# A minibinder against S-adenosylmethionine decarboxylase proenzyme

A tyrosine on a target helix stood out at this site, with four side chains of the starting binder gathered around it. The target was S-adenosylmethionine decarboxylase proenzyme from Pseudomonadota, and the design was an 87-residue minibinder. All structures and binding effects here, however plausible, were computed rather than measured.

Target sequence: MDALVSPLGMVSDNSPSEAQSVDTHGEAKDYFVERDGVRFAGTHLIVDLWGATNLDDPAHIDSVLREAAIETGATILHGHFHHFSPNGGVSGVLVLAESHVSIHTWPERSYAALDIFVCGICNPYLAVPVLKKGFQPERVQLAEHKRGLIG

Starting binder: GKRVIITPAYRRPEVDLDEFDPEALAAYMDKIFELMMKTARKAKREVSGGEAIIARAREILLEEYGGELKPNLEVLFSYEVEEVEEQ

A model of the two together, with the target as the first chain:
Amino acid sequence: MDALVSPLGMVSDNSPSEAQSVDTHGEAKDYFVERDGVRFAGTHLIVDLWGATNLDDPAHIDSVLREAAIETGATILHGHFHHFSPNGGVSGVLVLAESHVSIHTWPERSYAALDIFVCGICNPYLAVPVLKKGFQPERVQLAEHKRGLIG
Amino acid sequence: GKRVIITPAYRRPEVDLDEFDPEALAAYMDKIFELMMKTARKAKREVSGGEAIIARAREILLEEYGGELKPNLEVLFSYEVEEVEEQ
């Protein structure tokens, strides 16, 4: 289903027409990660940052999230960060080769909501130290889901 | 026929902000994932129906692997019923 546009990225789907898919330049097709006979596409980490700072500066948020995504082992394709007035919050997204990172901030509540979805070979928990450094939260809460779980 | 697919979910593990080891945490969460899937498979052999399976899987997880669960880790089982062609 997905278009393969990056020379370094590749995307695989369990579509019946996978044999007809166009491969990305110079790369093999992606596979789901298999562990103990269970297959999945990636790990989705939901992150809540409480008591956080630096939540009203879209350039800073952009820089922190890009560093965080790189630490997970992901490849960044695009990003956009929108600064709202009147509350100064930011909504942003990074499009990764096979996944994404998103953020919404409430500076007036010192709160940020992030979700980090990375391919199965990436480690999304590596983003957390970068987020701690960039936003200095008093409390971090995490939830994890395996996505695309087969059998 | 119908097939029951069990999906584990995790909520809000406690994070020690003074010492955070992302590799250790990832390994721990992978271990918990494996234990939940193991207990779900065991429950599916003992009972039928999604609600009964997840209730039984929780019992097995606590009885056999409760010592592996950190106090602040919330684990949840959910299920879906999938139609398969074998009628």
């Amino acid at each position: 289903m997905d278009a393969l546009v990056s020379p370094l990225g590749m995307v695989s789907d369990n579509s019946p027409s996978e044999a007809q898919s166009v491969d990305t330049h110079g790369e093999a097709k992606d596979y789901f990660v298999e562990r103990d006979g269970v297959r999945f596409a990636g790990t989705h980490l939901i992150v809540d940052l409480w008591g956080a700072t630096n939540l009203d500066d879209p350039a800073h948020i952009d820089s922190v999230l890009r560093e965080a995504a790189i630490e997970t082992g992901a490849t960044i394709l695009h990003g956009h960060f929108h600064h709202f007035s009147p509350n100064g919050g930011v909504s942003g997204v990074l499009v990764l080769a096979e996944s994404h990172v998103s953020i919404h901030t409430w500076p007036e509540r010192s709160y940020a909501a992030l979700d980090i979805f990375v391919c199965g070979i990436c480690n999304p928990y590596l983003a957390v130290p970068v987020l701690k450094k960039g936003f200095q939260p008093e409390r971090v809460q995490l939830a994890e889901h395996k996505r695309g779980l087969i059998g | 026929g119908k097939r029951v697919i069990i999906t584990p979910a995790y909520r809000r593990p406690e994070v020690d902000l003074d010492e955070f080891d992302p590799e250790a945490l990832a390994a721990y969460m992978d271990k918990i994932f494996e234990l939940m899937m193991k207990t779900a498979r065991k429950a599916k052999r003992e009972v039928s129906g999604g609600e009964a399976i997840i209730a039984r899987a929780r019992e097995i997880l606590l009885e056999e692997y409760g010592g592996e669960l950190k106090p602040n880790l919330e684990v949840l089982f959910s299920y879906e019923v999938e139609e398969v062609e074998e009628q």

The binder's first helix covered that tyrosine, Tyr125, and reached target Arg35 and Val38. Its first strand paired with the target strand carrying Leu142 and Glu144, and the connecting loop lay against target Val128, Pro129, Lys132 and Val140.

## The helix and its approach loop

Round 1 put glutamate in place of binder Pro22, which rested on target Tyr125, Leu126 and Pro129. The predicted effect was negative. The variant could not be placed reliably on the target, so its contacts were uncertain, but a charged side chain probably suited this nonpolar patch poorly.

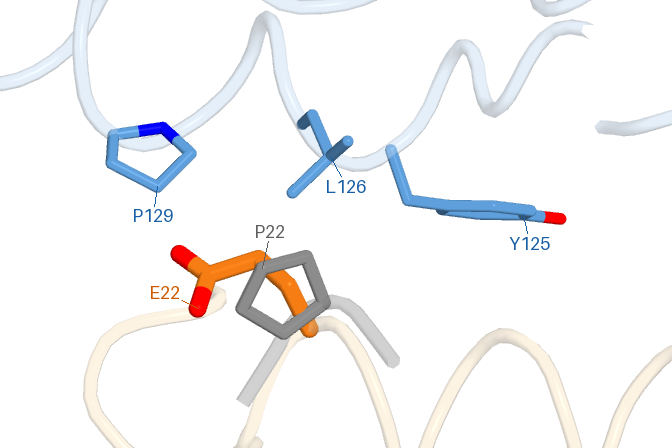
Glutamate (orange) in place of Pro22 (gray), overlaid on the earlier pose, with target Tyr125, Leu126 and Pro129 in blue. Throughout, dashed lines are the polar contacts of just the one model drawn; the description keeps to bonds found in a majority of the models.

Round 2 tried valine in place of binder Leu17, which touched target Val140 and Lys132 and made a backbone hydrogen bond to the latter. Predicted binding was about the same, and leucine stayed. Valine kept only the packing against Lys132, suggesting that the other contacts contributed little.

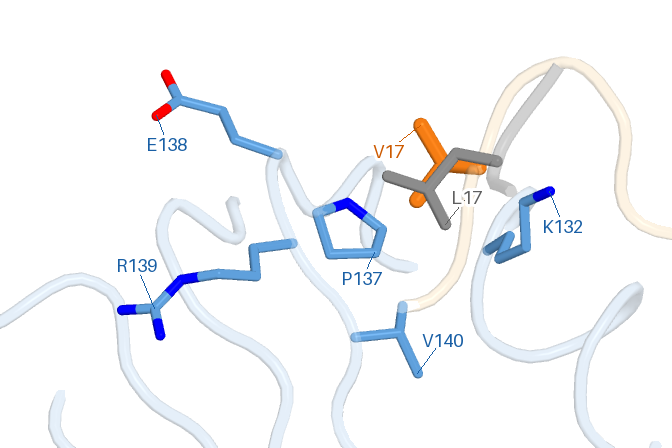
Valine in place of Leu17, with target Lys132 and Pro137 through Val140.

In round 3, glutamine stood in place of binder Phe33, which lay against target Val38 and Lys146. The variant was expected to bind about equally well and was not kept. Glutamine still reached Lys146, so an aromatic ring seemed dispensable here.

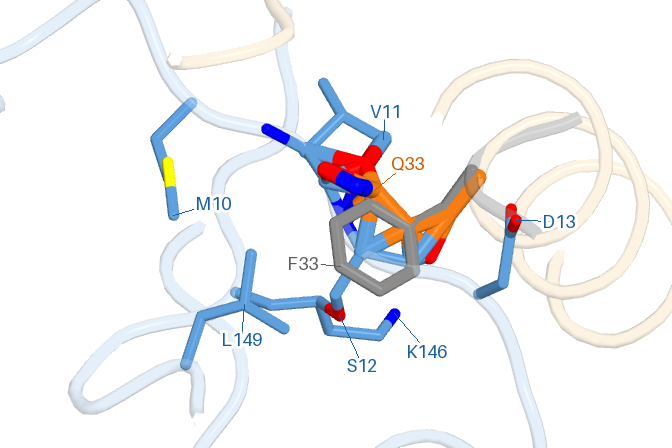
Glutamine in place of Phe33, with the old binder overlaid on the new pose, near target Met10 through Asp13, Lys146 and Leu149.

Binder Asp30 leaned on target Arg35 and formed a salt bridge with it. With leucine in place of Asp30 in round 4, the predicted effect was neutral, and aspartate remained. Leucine touched Arg35 without the charge pairing; perhaps nonpolar contact made up for the loss.

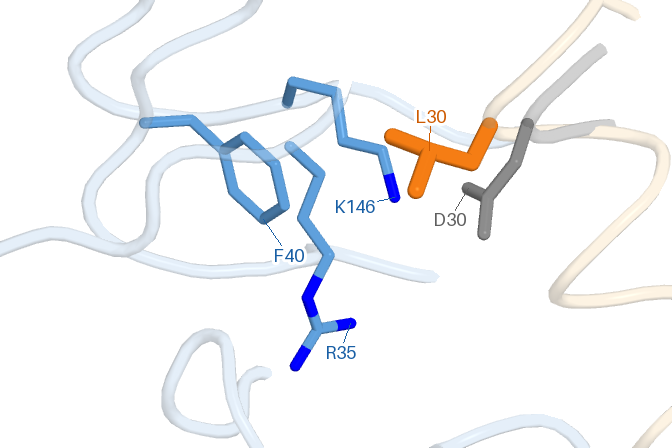
Leucine in place of Asp30, with target Arg35, Phe40 and Lys146.

## The paired strands and the Tyr125 patch

Round 5 put leucine in place of binder Tyr10, which lay against target Glu144 and shared a backbone hydrogen bond with it. This variant was expected to be a stronger binder and became the best design so far. Leucine kept the bond but not the packing, while binder Met29 gained contact with Glu144. The smaller side chain may have let the helix settle against the target strand.

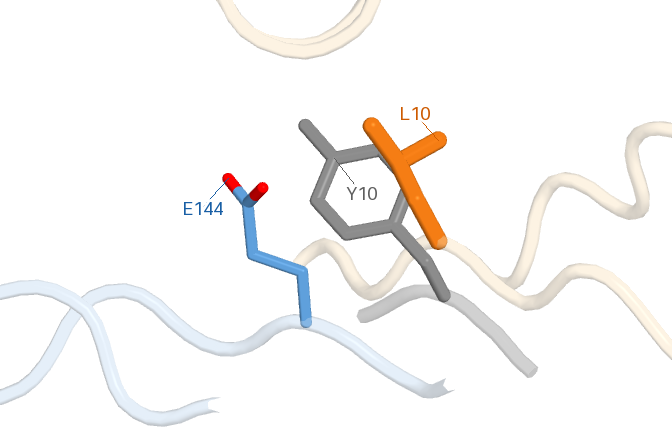
Leucine in place of Tyr10, beside target Glu144.

Round 6 tested tryptophan in place of binder Phe20, which by then touched target Tyr125, Val128 and Pro129. The swap had a negative predicted effect and was dropped. Tryptophan held the first two contacts but lost Pro129, possibly because its larger ring could not sit the same way.

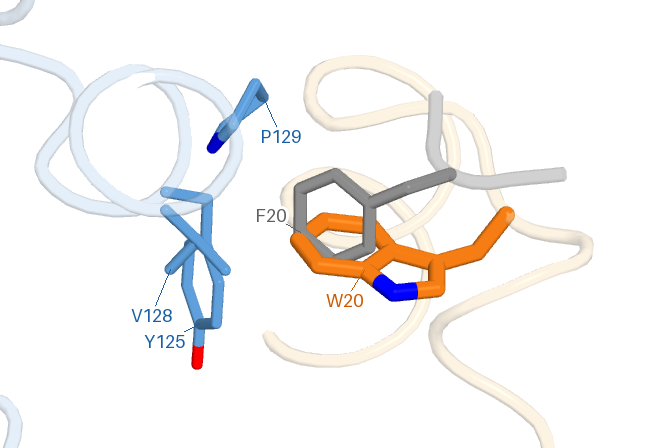
Tryptophan in place of Phe20, with target Tyr125, Val128 and Pro129.

Round 7 introduced leucine in place of binder Pro22, which now had a backbone hydrogen bond to target Asn123 besides touching Tyr125, Leu126 and Pro129. A weaker binder was predicted, so proline stayed. Leucine lost Asn123 and Tyr125, binder Phe20 left Tyr125 and Pro129, and binder Met29 left Glu144. The longer side chain apparently disturbed the seating of the helix.

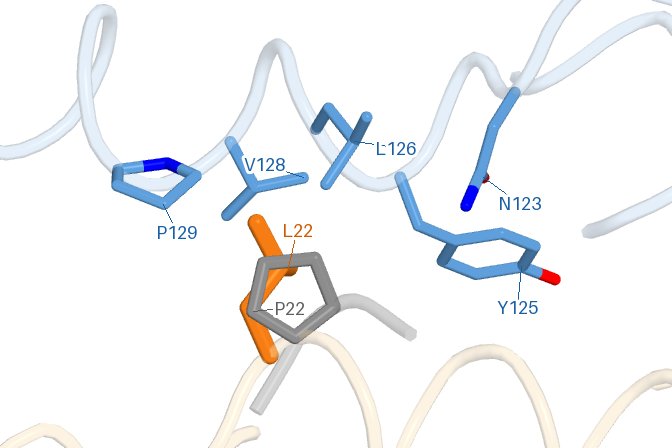
Leucine in place of Pro22, with target Asn123, Tyr125, Leu126, Val128 and Pro129.

Round 8 used leucine in place of binder Arg12, whose backbone was hydrogen-bonded to that of target Leu142. The predicted effect was strongly positive, and the swap was carried forward. The same bond remained, so the contacts did not explain the gain. A nonpolar side chain may have sheltered the strand pairing or steadied the binder's own fold.

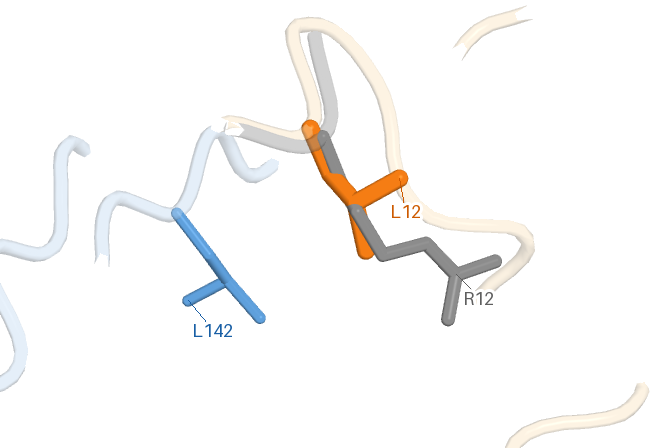
Leucine in place of Arg12, beside target Leu142.

## The charged margins and the helix face

In round 9, lysine went in place of binder Glu14, a loop residue resting on target Arg139. Little change in binding was predicted, and glutamate was retained. Lysine only grazed target Val140. Tolerance of a charge reversal suggested that this position mattered little.

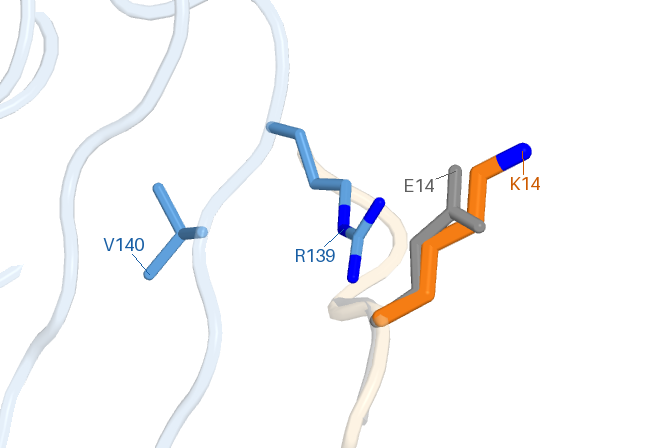
Lysine in place of Glu14, with target Arg139 and Val140.

Binder Glu34 sat against target Asp36, and round 10 put glycine in its place. The result was expected to be a stronger binder and became the best design so far. Glycine hardly reached Asp36 or Val38 of the target. Removing one of two neighbouring negative charges likely outweighed the usual cost of glycine in a helix.

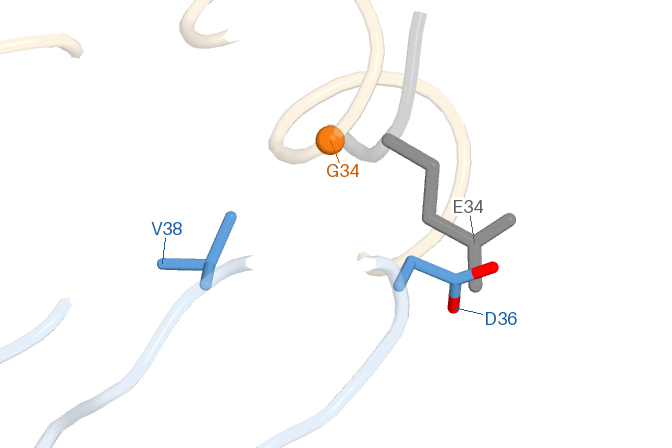
Glycine in place of Glu34, with target Asp36 and Val38.

Round 11 tried tyrosine in place of binder Phe33, then in contact with target Glu144 and Lys146. The predicted effect was negative, and phenylalanine stayed. Tyrosine kept Lys146 but exchanged Glu144 for Val38 and Leu149, while binder Pro8 lost Leu149. Since polar glutamine had been tolerated earlier, the added length of the ring's hydroxyl seemed a likelier cause than polarity alone.

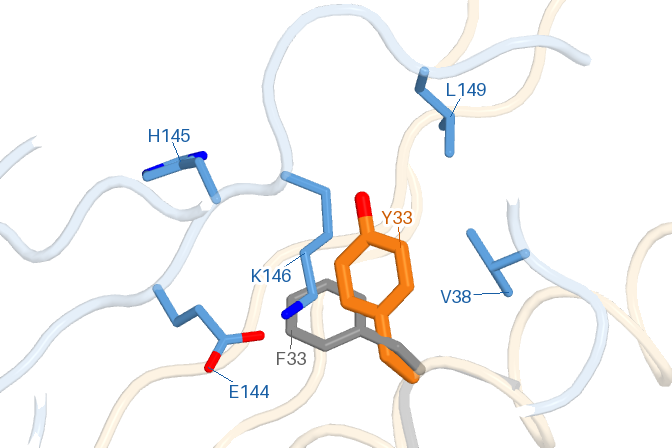
Tyrosine in place of Phe33, with target Val38, Glu144, His145, Lys146 and Leu149.

Round 12 put valine in place of binder Pro22, which was hydrogen-bonded to target Asn123 and lay on Tyr125 and Leu126. Expected to be a weaker binder, the variant was set aside. Valine added Pro129 but lost the Asn123 bond. Elsewhere, binder Leu10 reached target Glu144 and Phe33 reached Val38, while binder Pro8, Phe20 and Met29 parted from Leu149, Tyr125 and Glu144, respectively. Proline's rigid ring probably shaped this end of the helix in a way that glutamate, leucine and valine could not.

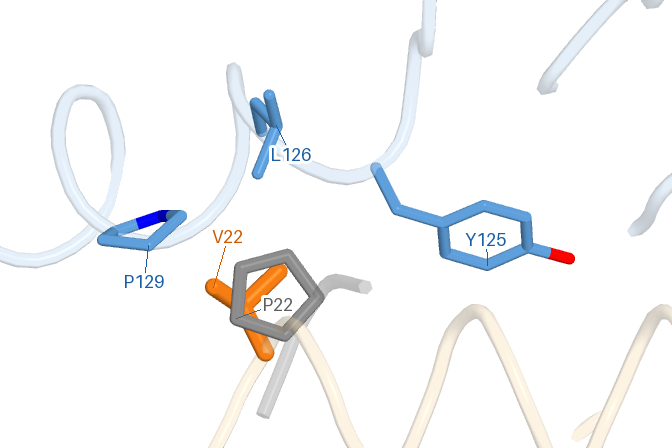
Valine in place of Pro22, with target Tyr125, Leu126 and Pro129.

## The strand edge and the flanking loops

Round 13 tested asparagine in place of binder Leu12, the backbone partner of target Leu142. Leucine was kept, as the predicted effect was negative. The backbone bond again survived, leaving the contacts uninformative. With arginine and asparagine both ranked below leucine, the position appeared to prefer a nonpolar side chain.

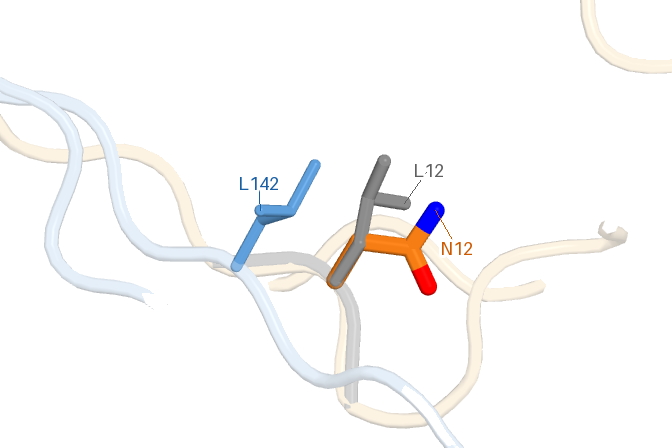
Asparagine in place of Leu12, beside target Leu142.

In round 14, arginine stood in place of binder Lys31, which only brushed target Asp36. The predicted effect was negligible, and lysine remained. Arginine made the same glancing contact, presumably offering nothing that lysine's positive charge had not.

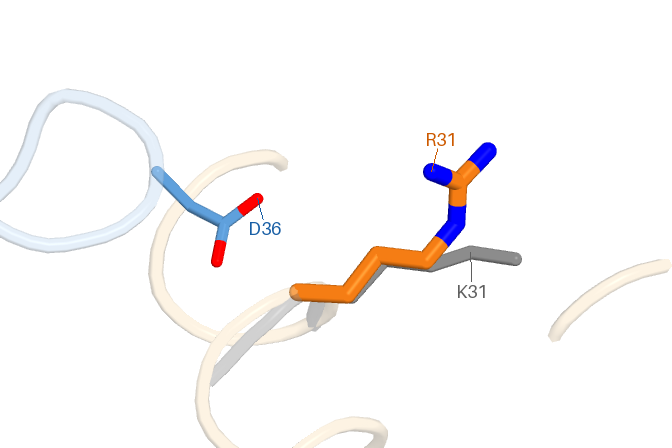
Arginine in place of Lys31, near target Asp36.

Round 15 put lysine in place of binder Leu10, whose backbone paired with target Glu144. This variant was expected to be a much weaker binder and was dropped. Lysine had no consistent contact with the target. Binder Pro13 lost its hydrogen bond to Gln141, Pro8 left Leu149 and Phe33 left Glu144, although Pro22 regained Pro129. A flexible, charged side chain seemed to loosen the strand pairing, despite the opposite charge on Glu144.

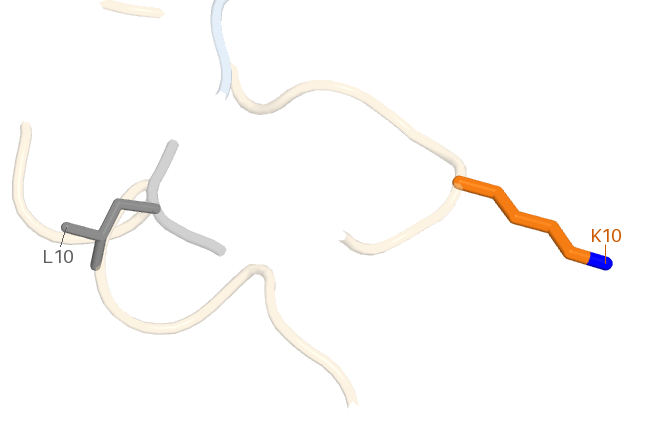
Lysine in place of Leu10, with the old binder overlaid on the new pose and no target residue near enough to draw.

Round 16 tried asparagine in place of binder Leu10, starting from the same pairing with target Glu144. Weaker binding was predicted, so leucine stayed. Asparagine preserved the backbone bond and binder Pro22 gained Pro129, but Pro22 lost its bond to Asn123, Pro8 left Leu149, and Asp30 no longer leaned on Arg35. Asparagine's polarity and poor fit to strands may have shifted the binder as a whole.

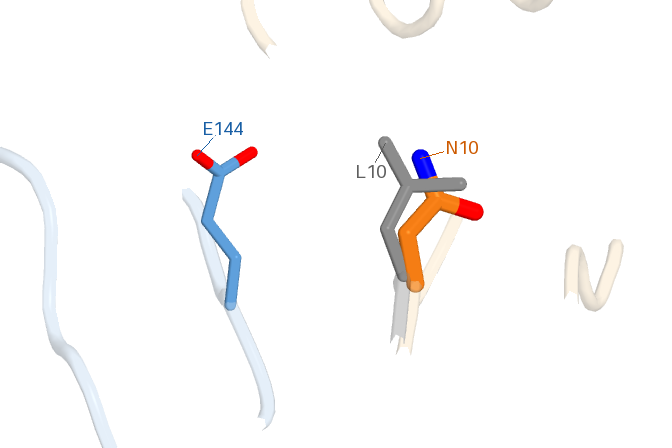
Asparagine in place of Leu10, beside target Glu144.

Round 17 introduced tryptophan in place of binder Pro13, whose backbone was hydrogen-bonded to target Arg139 and Gln141. The predicted effect was negative, and the swap was not kept. Only the Gln141 bond persisted, although binder Leu12 gained packing against target Leu142. Proline probably held the loop in a shape that served both bonds.

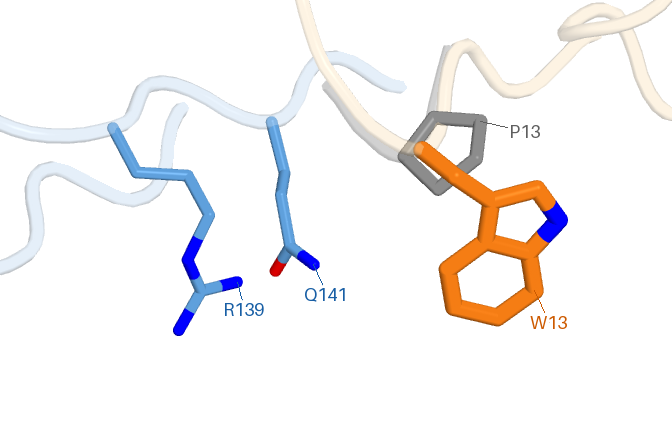
Tryptophan in place of Pro13, with target Arg139 and Gln141.

## The whole interface

The best design overall came from round 10, with leucine in place of Tyr10, leucine in place of Arg12 and glycine in place of Glu34. It was expected to be a much stronger binder than the start, and its interface was modelled with confidence.

Final binder: GKRVIITPALRLPEVDLDEFDPEALAAYMDKIFGLMMKTARKAKREVSGGEAIIARAREILLEEYGGELKPNLEVLFSYEVEEVEEQ

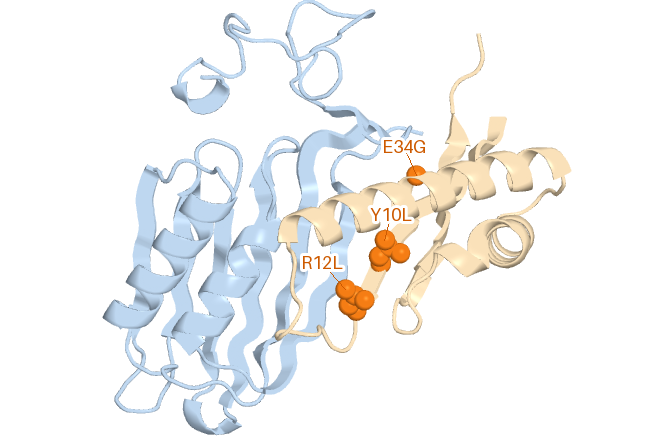
The final complex, with the target pale blue, the binder pale orange and the side chains changed from the start as orange spheres.

The predictions favored a binder whose backbone paired with target Val140, Leu142 and Glu144, with leucine at binder positions 10 and 12. Side-chain identity mattered there even though the direct contacts ran through the backbone. They also favored proline at binder positions 13 and 22, and phenylalanine over tryptophan at 20. Binder Leu25, Ala26 and Met29 completed the nonpolar cover over target Tyr125, though they were never varied.

The choices to avoid, as modelled, were polar or charged side chains at binder positions 10 and 12, replacements for either proline, added bulk at 20 or 33, and an acid at 34 facing target Asp36. Binder positions 14, 17, 30 and 31 each tolerated the one alternative tried.